# Changing a nanobody's interface with an Hsp90 activator homologue

The target was a bacterial protein containing an Activator of Hsp90 ATPase homologue 1/2-like C-terminal domain, and the sequence used may cover only one domain. Its binding site lay where helices, strands and loops came together, with many aromatic side chains among polar and charged neighbours.

Target sequence: MNKEVLVKEVNINAPAARVWEAITSKDEMKQWTGFDIAALEPVVGFEFSFYGYNEGTAFLHLCKITEVVPNKKFAYSWRYESMPDIDTLVTIELFDEGGRTRVRLTHEGLDKFPQDGDYKRSNFDMGWTEITKLLKELIEKK

Starting binder, a 113-residue nanobody (VHH): DVQLVESGGGLVQPGGSLRLSCAASESIDNRGFLAWYRQGPGEQRELVAVILGPFPTKYADSVKGRFTISRDNAKNMVYLLMSNLRPEDTAVYYCNRLNGGPWGQGTQVTVSS

Structure prediction before any mutation:
């Protein structure tokens, strides 16, 4: 297993189409991720961005959609404006298992970020763990 | 282990503001995510806010738009700025790392007219 690839899996009691809506809608994405995105269309080449904050300093996340396979795969690049030469890849895969969906999120290239502060791999690991839990909770609440 | 000590609680009227402080015994920016929790009378402890490092900060729905978590790494401090306080915000507030170790004594916030 490549150490550079972070992997998170959650099982969601919903069809893949419902999970797809949640991961590609800017309004739902805001609910499970907190990403405040002005516009989002699931089309290869579409660029989106959002701010994070630490100590009053804004971090601008820059993302570009690299792959769209409806109800199966949504992928986008992930970099920061402050470190524009470090490009990483987020991939979300949906596996339809009889009306239930296994979601696999991977983040490649995290070891390229500085490891002595906020961008260390373990922070991404913890953050994606919480975020994927919130995805499951969003979809499974009624 | 990093020790975390909460302060800044008190009695405040509805609509008022408080800033809670959390002093760390050493640098906390490399020790995982920093969070504020609260526990009301007879209730379970709940997450209020968490700094998620490379991700946007997260808040409980009940406090969004009213509370702000922040930190000052130079001072080893974590803060929770609370505004437009309501009686349901009455609780003991705790600072900890997300999934962290033992809880401190906390700081009491009481919102009443």
């Amino acid at each position: 297993m490549n150490k550079e690839v972070l992997v998170k899996e959650v099982n969601i009691n919903a069809p893949a189409a419902r999970v797809w809506e949640a991961i590609t809608s800017k309004d739902e994405m805001k609910q499970w991720t907190g990403f405040d995105i002005a516009a989002l269309e699931p089309v290869v080449g579409f660029e989106f961005s959002f701010y994070g904050y630490n100590e009053g300093t804004a971090f601008l996340h820059l993302c570009k959609i690299t792959e769209v396979v409806p109800n199966k795969k949504f992928a986008y690049s992930w970099r920061y404006e402050s470190m524009p030469d470090i490009d990483t890849l987020v991939t979300i895969e949906l596996f339809d298992e009889g009306g239930r969906t296994r979601v696999r999120l991977t983040h490649e290239g995290l070891d390229k970020f500085p490891q002595d502060g906020d961008y260390k791999r373990s922070n991404f690991d913890m953050g994606w763990t919480e975020i994927t839990k919130l995805l499951k909770e969003l979809i499974e609440k009624k | 282990d990093v020790q975390l000590v909460e302060s800044g609680g008190g009695l405040v009227q509805p609509g008022g503001s408080l800033r809670l402080s959390c002093a760390a015994s050493e640098s906390i920016d490399n020790r995982g995510f920093l969070a504020w929790y609260r526990q009301g009378p007879g209730e379970q402890r709940e997450l209020v806010a968490v700094i998620l490092g490379p991700f946007p900060t997260k808040y409980a729905d009940s406090v969004k738009g009213r509370f702000t978590i922040s930190r000052d790494n130079a001072k080893n401090m974590v803060y929770l700025l609370m505004s437009n306080l309501r009686p349901e915000d009455t609780a003991v507030y705790y600072c900890n790392r997300l999934n962290g170790g033992p809880w401190g004594q906390g700081t009491q916030v009481t919102v009443s007219s």

Residues are numbered sequentially along each chain, not by an antibody scheme. All structures and binding effects described here were computed, and none was measured.

The starting nanobody engaged mainly through CDR2. Its F55 sat among target F35, W78, F124, G127, W128 and I131, flanked by two prolines, P54 and P56. Binder F33 in CDR1 and L98 in CDR3 rested on the target's C-terminal helix. Each mutant was made from, and compared with, the best design up to that point, called the current lead.

## G32L and T57I

The first mutant combined G32L in CDR1 with T57I in CDR2 and gave a large predicted loss. Binder G32 had only grazed target N123 and M126, and T57 had grazed target Y53. The mutant could not be placed reliably. Crowding where glycine had been, or loss of the threonine hydroxyl, might explain this, but neither change was tested alone.

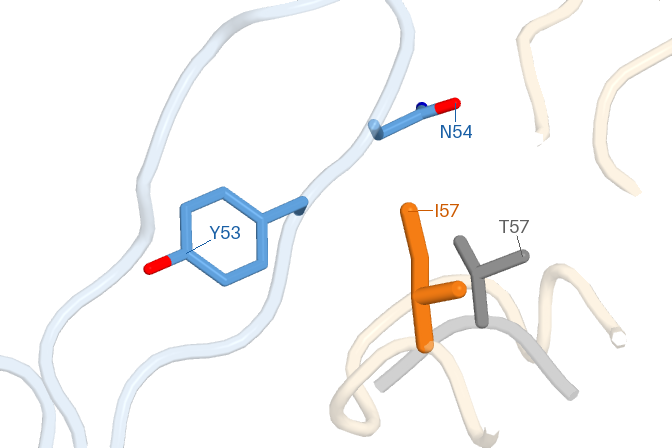
T57I beside target Y53 and N54, with the old side chain gray, the new one orange and target residues blue. Dashes in these pictures mark polar contacts in a single prediction; the text goes by what most predictions agree on, which may be fewer bonds.

## P56L

P56L in CDR2 came out far behind in the prediction. The proline had lain against target F35, F50 and G52, whereas leucine yielded no dependable binding mode. Since leucine is also nonpolar, the proline's compact shape or its restraint of the backbone probably mattered.

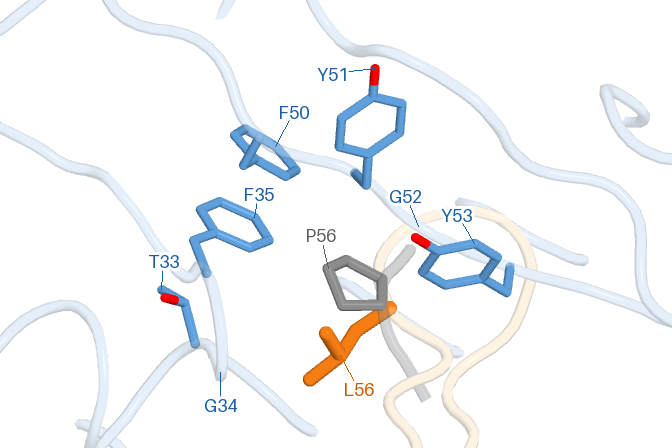
P56L with target F35, F50, G52 and their neighbours.

## N30S and K58R

Pairing N30S in CDR1 with K58R in CDR2 produced a predicted gain, and this mutant became the current lead. S30 lost the backbone hydrogen bond that N30 had made to target K120. However, where lysine had only skimmed the surface, R58 hydrogen-bonded to the backbone of target Q31 and T33 and leaned on L134. Arginine's guanidinium is well suited to backbone carbonyls, making it the likelier contributor, although the two changes were not separated.

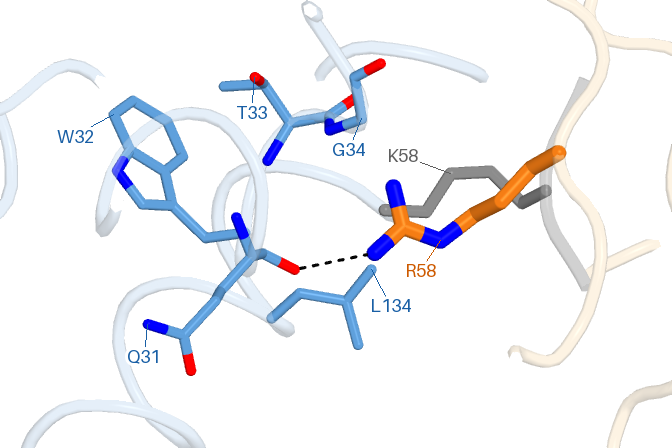
K58R with target Q31, W32, T33, G34 and L134.

## D29S and T57S

D29S in CDR1 with T57S in CDR2 was computed to be unfavorable. Binder position 29 stayed in marginal contact with target D118. In the current lead T57 hydrogen-bonded to the backbone of target Y53, and serine lost that bond despite keeping a hydroxyl, perhaps because threonine's methyl had helped orient it. A new backbone hydrogen bond between binder R71 and target N54 evidently did not compensate.

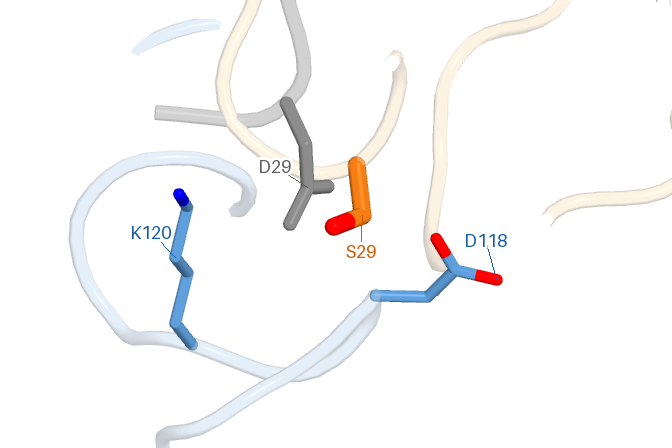
D29S near target D118 and K120.

## G53H and P56N

The CDR2 changes G53H and P56N were expected to reduce affinity sharply. G53 had lightly touched target F59 and D118, while P56 had fitted against F35, F50, G52 and H61. No convincing complex emerged. Removing P56 could have been enough, given the earlier leucine result, so the histidine's effect remained unknown.

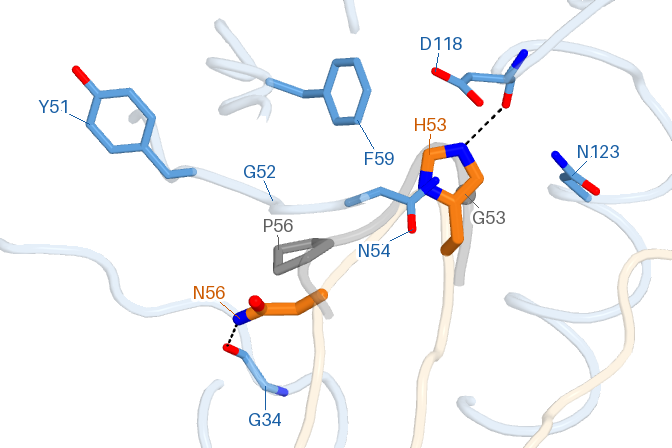
G53H and P56N amid target G34, G52, N54, F59 and D118.

## T57L and N99T

A predicted loss followed from T57L in CDR2 with N99T in CDR3. Leucine lay against target Y53 but had no hydroxyl to bond with its backbone, and binder P56 lost contact with target H61. N99 had brushed target T129, E130 and K133, whereas T99 found no lasting partner. As with serine, the result suggested some value in the T57 hydrogen bond without proving it.

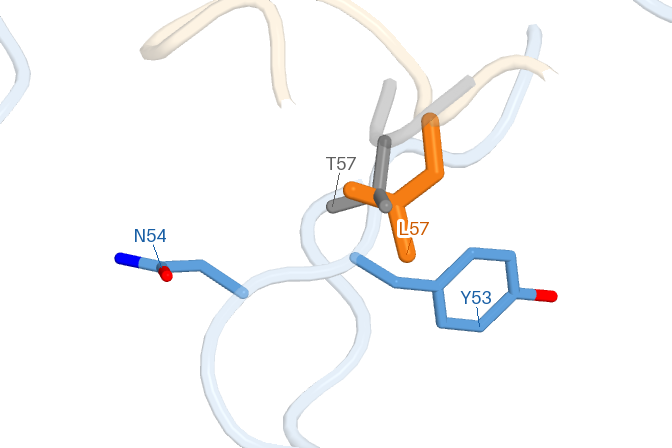
T57L next to target Y53 and N54.

## R58G

On its own, R58G in CDR2 was computed to be strongly unfavorable. Glycine removed the side chain that had reached target L134 and the backbone of Q31 and T33, and the nanobody no longer had a well-defined placement. Loss of this anchor was a plausible cause, possibly compounded by a more flexible backbone.

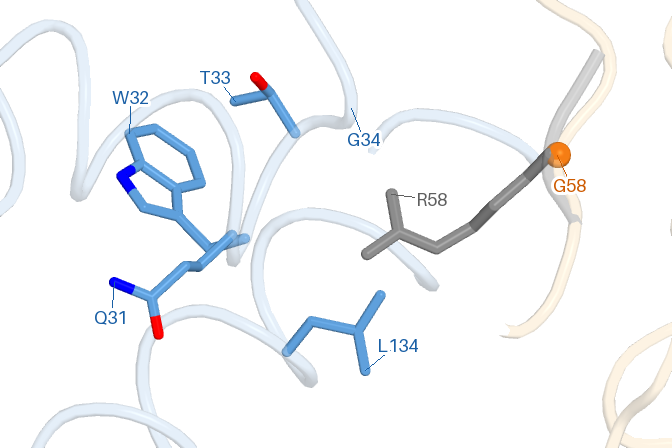
R58G laid onto the earlier design's pose, with target Q31, W32, T33, G34 and L134.

## F33L and F55L

The mutant carrying F33L in CDR1 and F55L in CDR2 fell far behind in the prediction. Binder F33 had covered target N123 and M126, and F55 had filled the pocket lined by F35, W78, F124 and W128. The modelled complex was too uncertain to interpret. Leucine is smaller and lacks a flat ring, so it may have fitted poorly at either position.

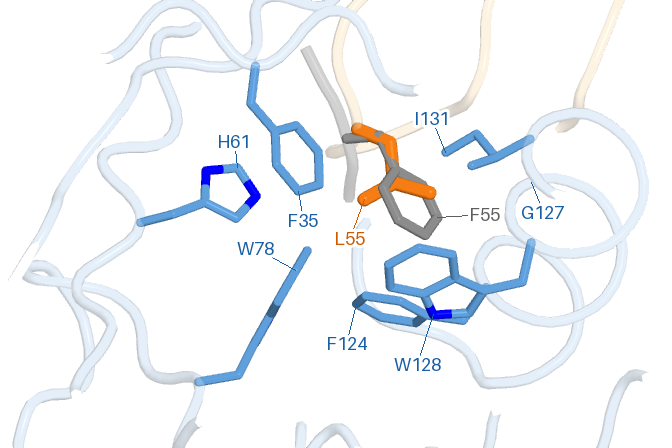
F55L among target F35, W78, F124, W128 and I131.

## L52M and G53P

Together, L52M and G53P in CDR2 were expected to enhance affinity, and both were carried into the current lead. The old residues had made only glancing contacts. Now M52 reached target G127 and E130, while P53 nestled against N54, F59 and D118 and made a backbone hydrogen bond to N123.

The neighbouring prolines adjusted too: binder P54 gained contact with target F59 and exchanged its hydrogen bond to Y80 for packing, while P56 traded target H61 for G34. Methionine's reach and proline's stiffening of the loop could each have helped.

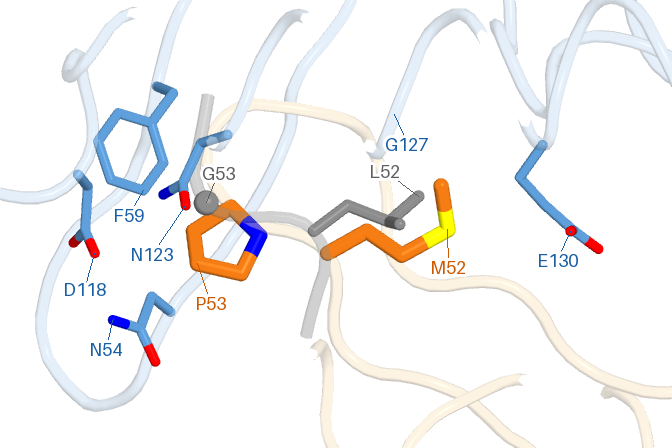
L52M and G53P with target N54, F59, D118, N123, G127 and E130.

## F33N and F55Y

F33N in CDR1 with F55Y in CDR2 brought a large predicted loss. The nanobody shifted to another patch: N33 left the target helix for G45 and E47, and Y55 left the aromatic pocket for V44 and G45. Binder P54 also lost its bond to target H61. The pocket may not have accommodated a tyrosine hydroxyl, though losing the F33 ring could equally have contributed.

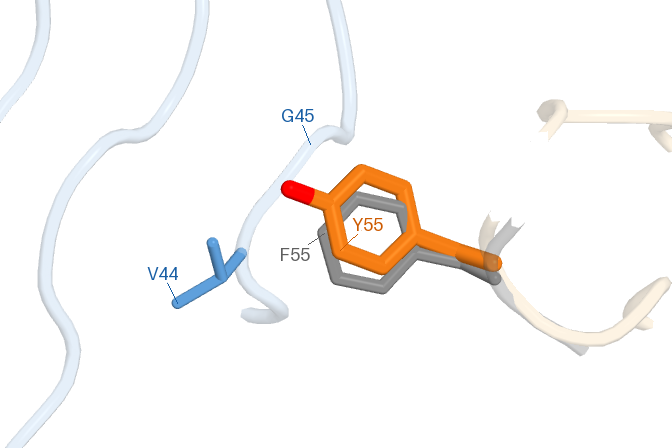
F55Y with target V44 and G45, the old binder laid onto the new pose.

## P53I and P54W

Introducing P53I and P54W into CDR2 was computed to be highly unfavorable. The prolines had together contacted target F59, Y80, D118, Y119 and F124, with backbone hydrogen bonds to N123 and H61. Their replacements gave no trustworthy arrangement, perhaps because they added bulk while releasing the loop's backbone.

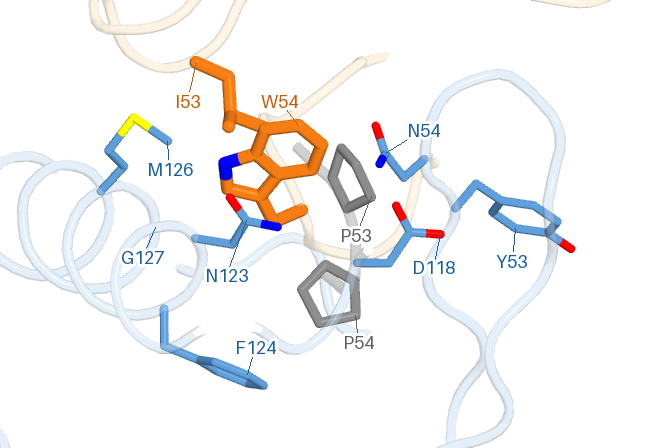
P53I and P54W with target Y53, N54, D118, N123 and F124.

## P54Q

The single CDR2 change P54Q was expected to reduce affinity greatly. Proline had sat among target F59, Y80, Y119 and F124, its backbone bonded to H61, and with glutamine the binding mode became uncertain. A flexible polar chain seemed a poor substitute for a small rigid ring in these aromatic surroundings.

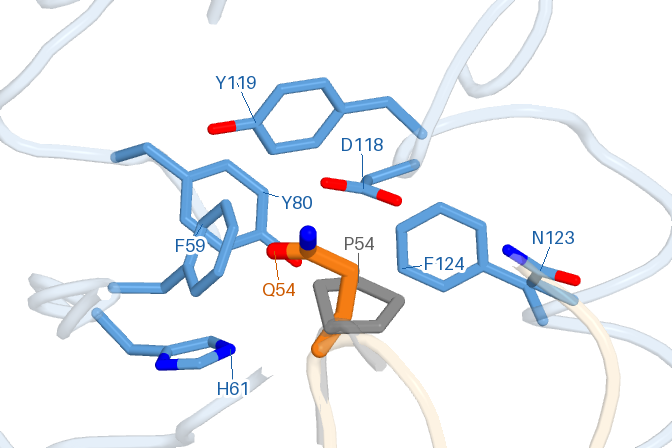
P54Q among target F59, H61, Y80, Y119 and F124.

## R58E

Reversing a CDR2 charge with R58E led to a predicted loss. Arginine had by now been bonding to the backbone of target Q31, W32 and T33. Glutamate bonded to the G34 backbone instead and kept contact with L134. Its length probably preserved some anchoring that glycine could not, but a carboxylate cannot donate hydrogen bonds to carbonyls.

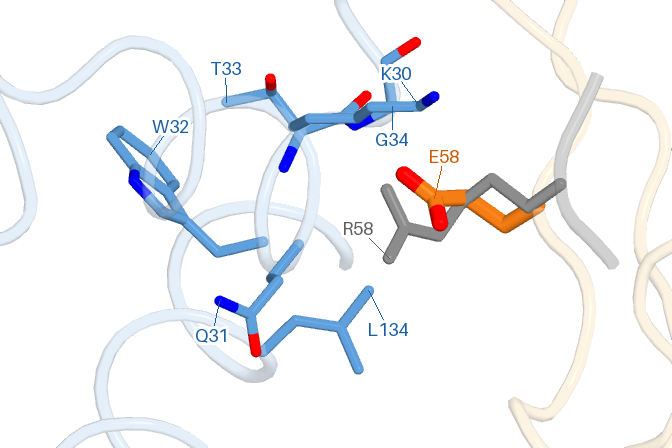
R58E beside target Q31, W32, T33, G34 and L134.

## P54Y and R58D

With P54Y and R58D in CDR2, the mutant came out far behind in the prediction. It could not be positioned with confidence, so neither the proline's aromatic contacts nor the arginine's hydrogen bonds had an identifiable replacement. Tyrosine may have been too large, and aspartate too short and unable to donate those bonds.

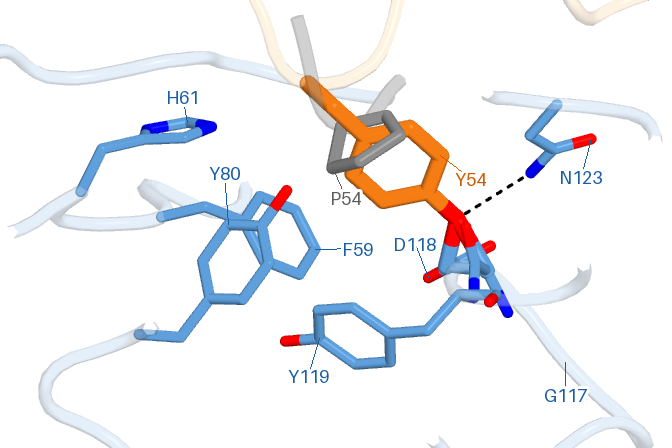
P54Y with target F59, H61, Y80 and Y119.

## R31L

R31L in CDR1 was computed to be favorable and joined the current lead. Arginine had only grazed target M126, and leucine made no persistent contact. Elsewhere, binder framework residue R71 regained a salt bridge with target D118, and binder D29 gained a backbone hydrogen bond to K120 while approaching the like-charged D118. The local contacts did not explain the gain, which may have come from an indirect adjustment of the loop.

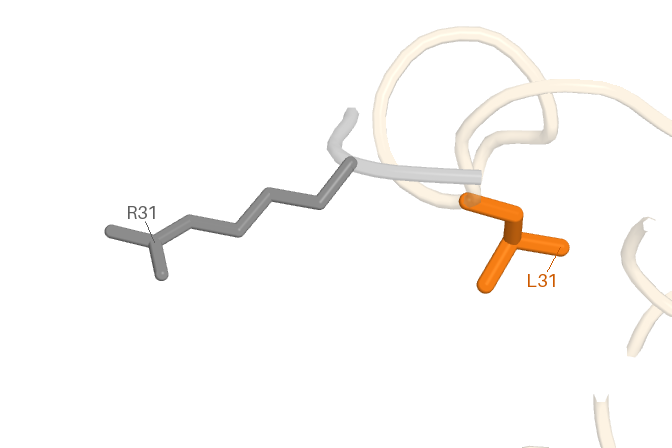
R31L, with the old binder laid onto the new pose and no target residue near enough to draw.

## P54L

P54L in CDR2 resulted in a large predicted loss. Leucine still touched target F59, Y119 and F124, but the Y80 contact and backbone hydrogen bond to H61 disappeared. Binder P53 also lost its bond to target N123 and its contacts with F59 and D118. Consistent with the other replacements of P54, this suggested that proline set the geometry of the surrounding loop.

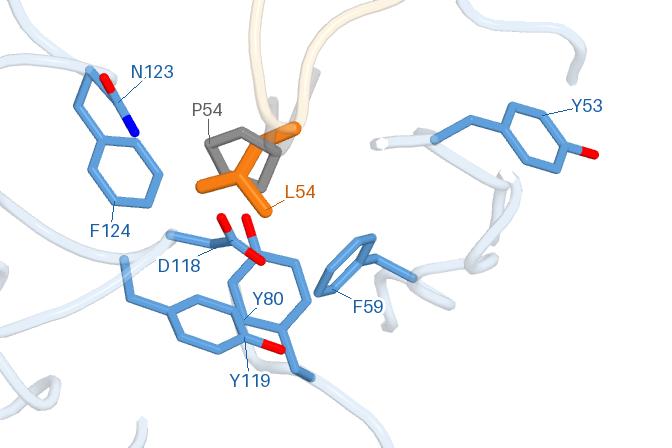
P54L amid target F59, Y80, D118, Y119 and F124.

## M52L and R58K

Restoring two starting CDR2 residues through M52L and R58K was expected to reduce affinity substantially. Leucine lost methionine's contact with target E130. Lysine still lay against target L134 but lacked the bonds to Q31, W32 and T33, and binder P56 slipped away from target F50. Positive charge alone apparently could not reproduce arginine's interactions, although the loss could not be apportioned between the changes.

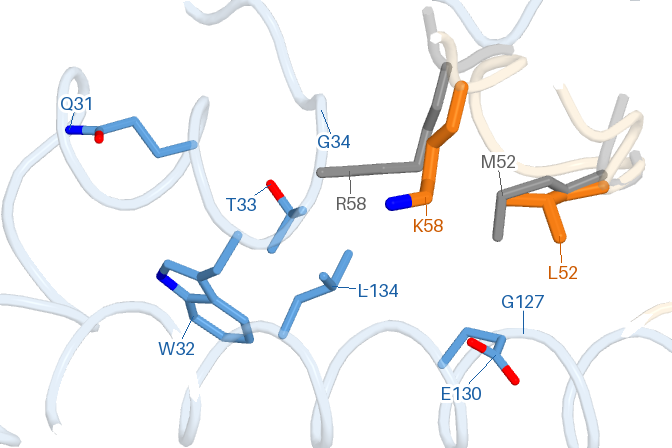
M52L and R58K with target Q31, W32, T33, E130 and L134.

## The final design: N30S, R31L, L52M, G53P and K58R

The best design overall was the one completed by R31L, and it came out far ahead of the starting nanobody in the prediction, with a confidently modelled interface.

Final sequence: DVQLVESGGGLVQPGGSLRLSCAASESIDSLGFLAWYRQGPGEQRELVAVIMPPFPTRYADSVKGRFTISRDNAKNMVYLLMSNLRPEDTAVYYCNRLNGGPWGQGTQVTVSS

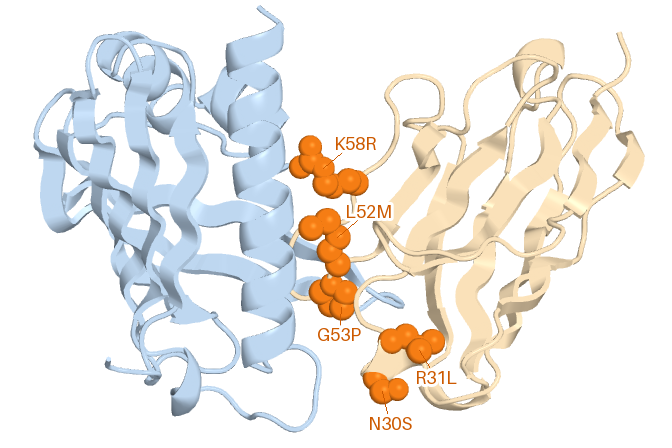
The final complex, with the target pale blue, the binder pale orange and side chains that differ from the start as orange spheres.

The predictions favored an interface carried by binder positions 52 to 58. At its centre, F55 filled the target's aromatic pocket, with compact, rigid prolines at 53, 54 and 56 around it. Single changes supported P54 and P56 directly, whereas the evidence for P53 and F55 came from paired changes. Position 58 did best with arginine, long enough to lie on target L134 and able to donate hydrogen bonds to the backbone of Q31 to T33.

With less certainty, the predictions also favored binder M52 and F33 against the target's C-terminal helix, and T57 bonded to the backbone of target Y53. Leucine was preferred to arginine at binder position 31, apparently indirectly. They argued against replacing P54 or P56 with larger or more flexible residues, even hydrophobic ones, against exchanging both interface phenylalanines, and against removing the side chain at 58 or making it acidic.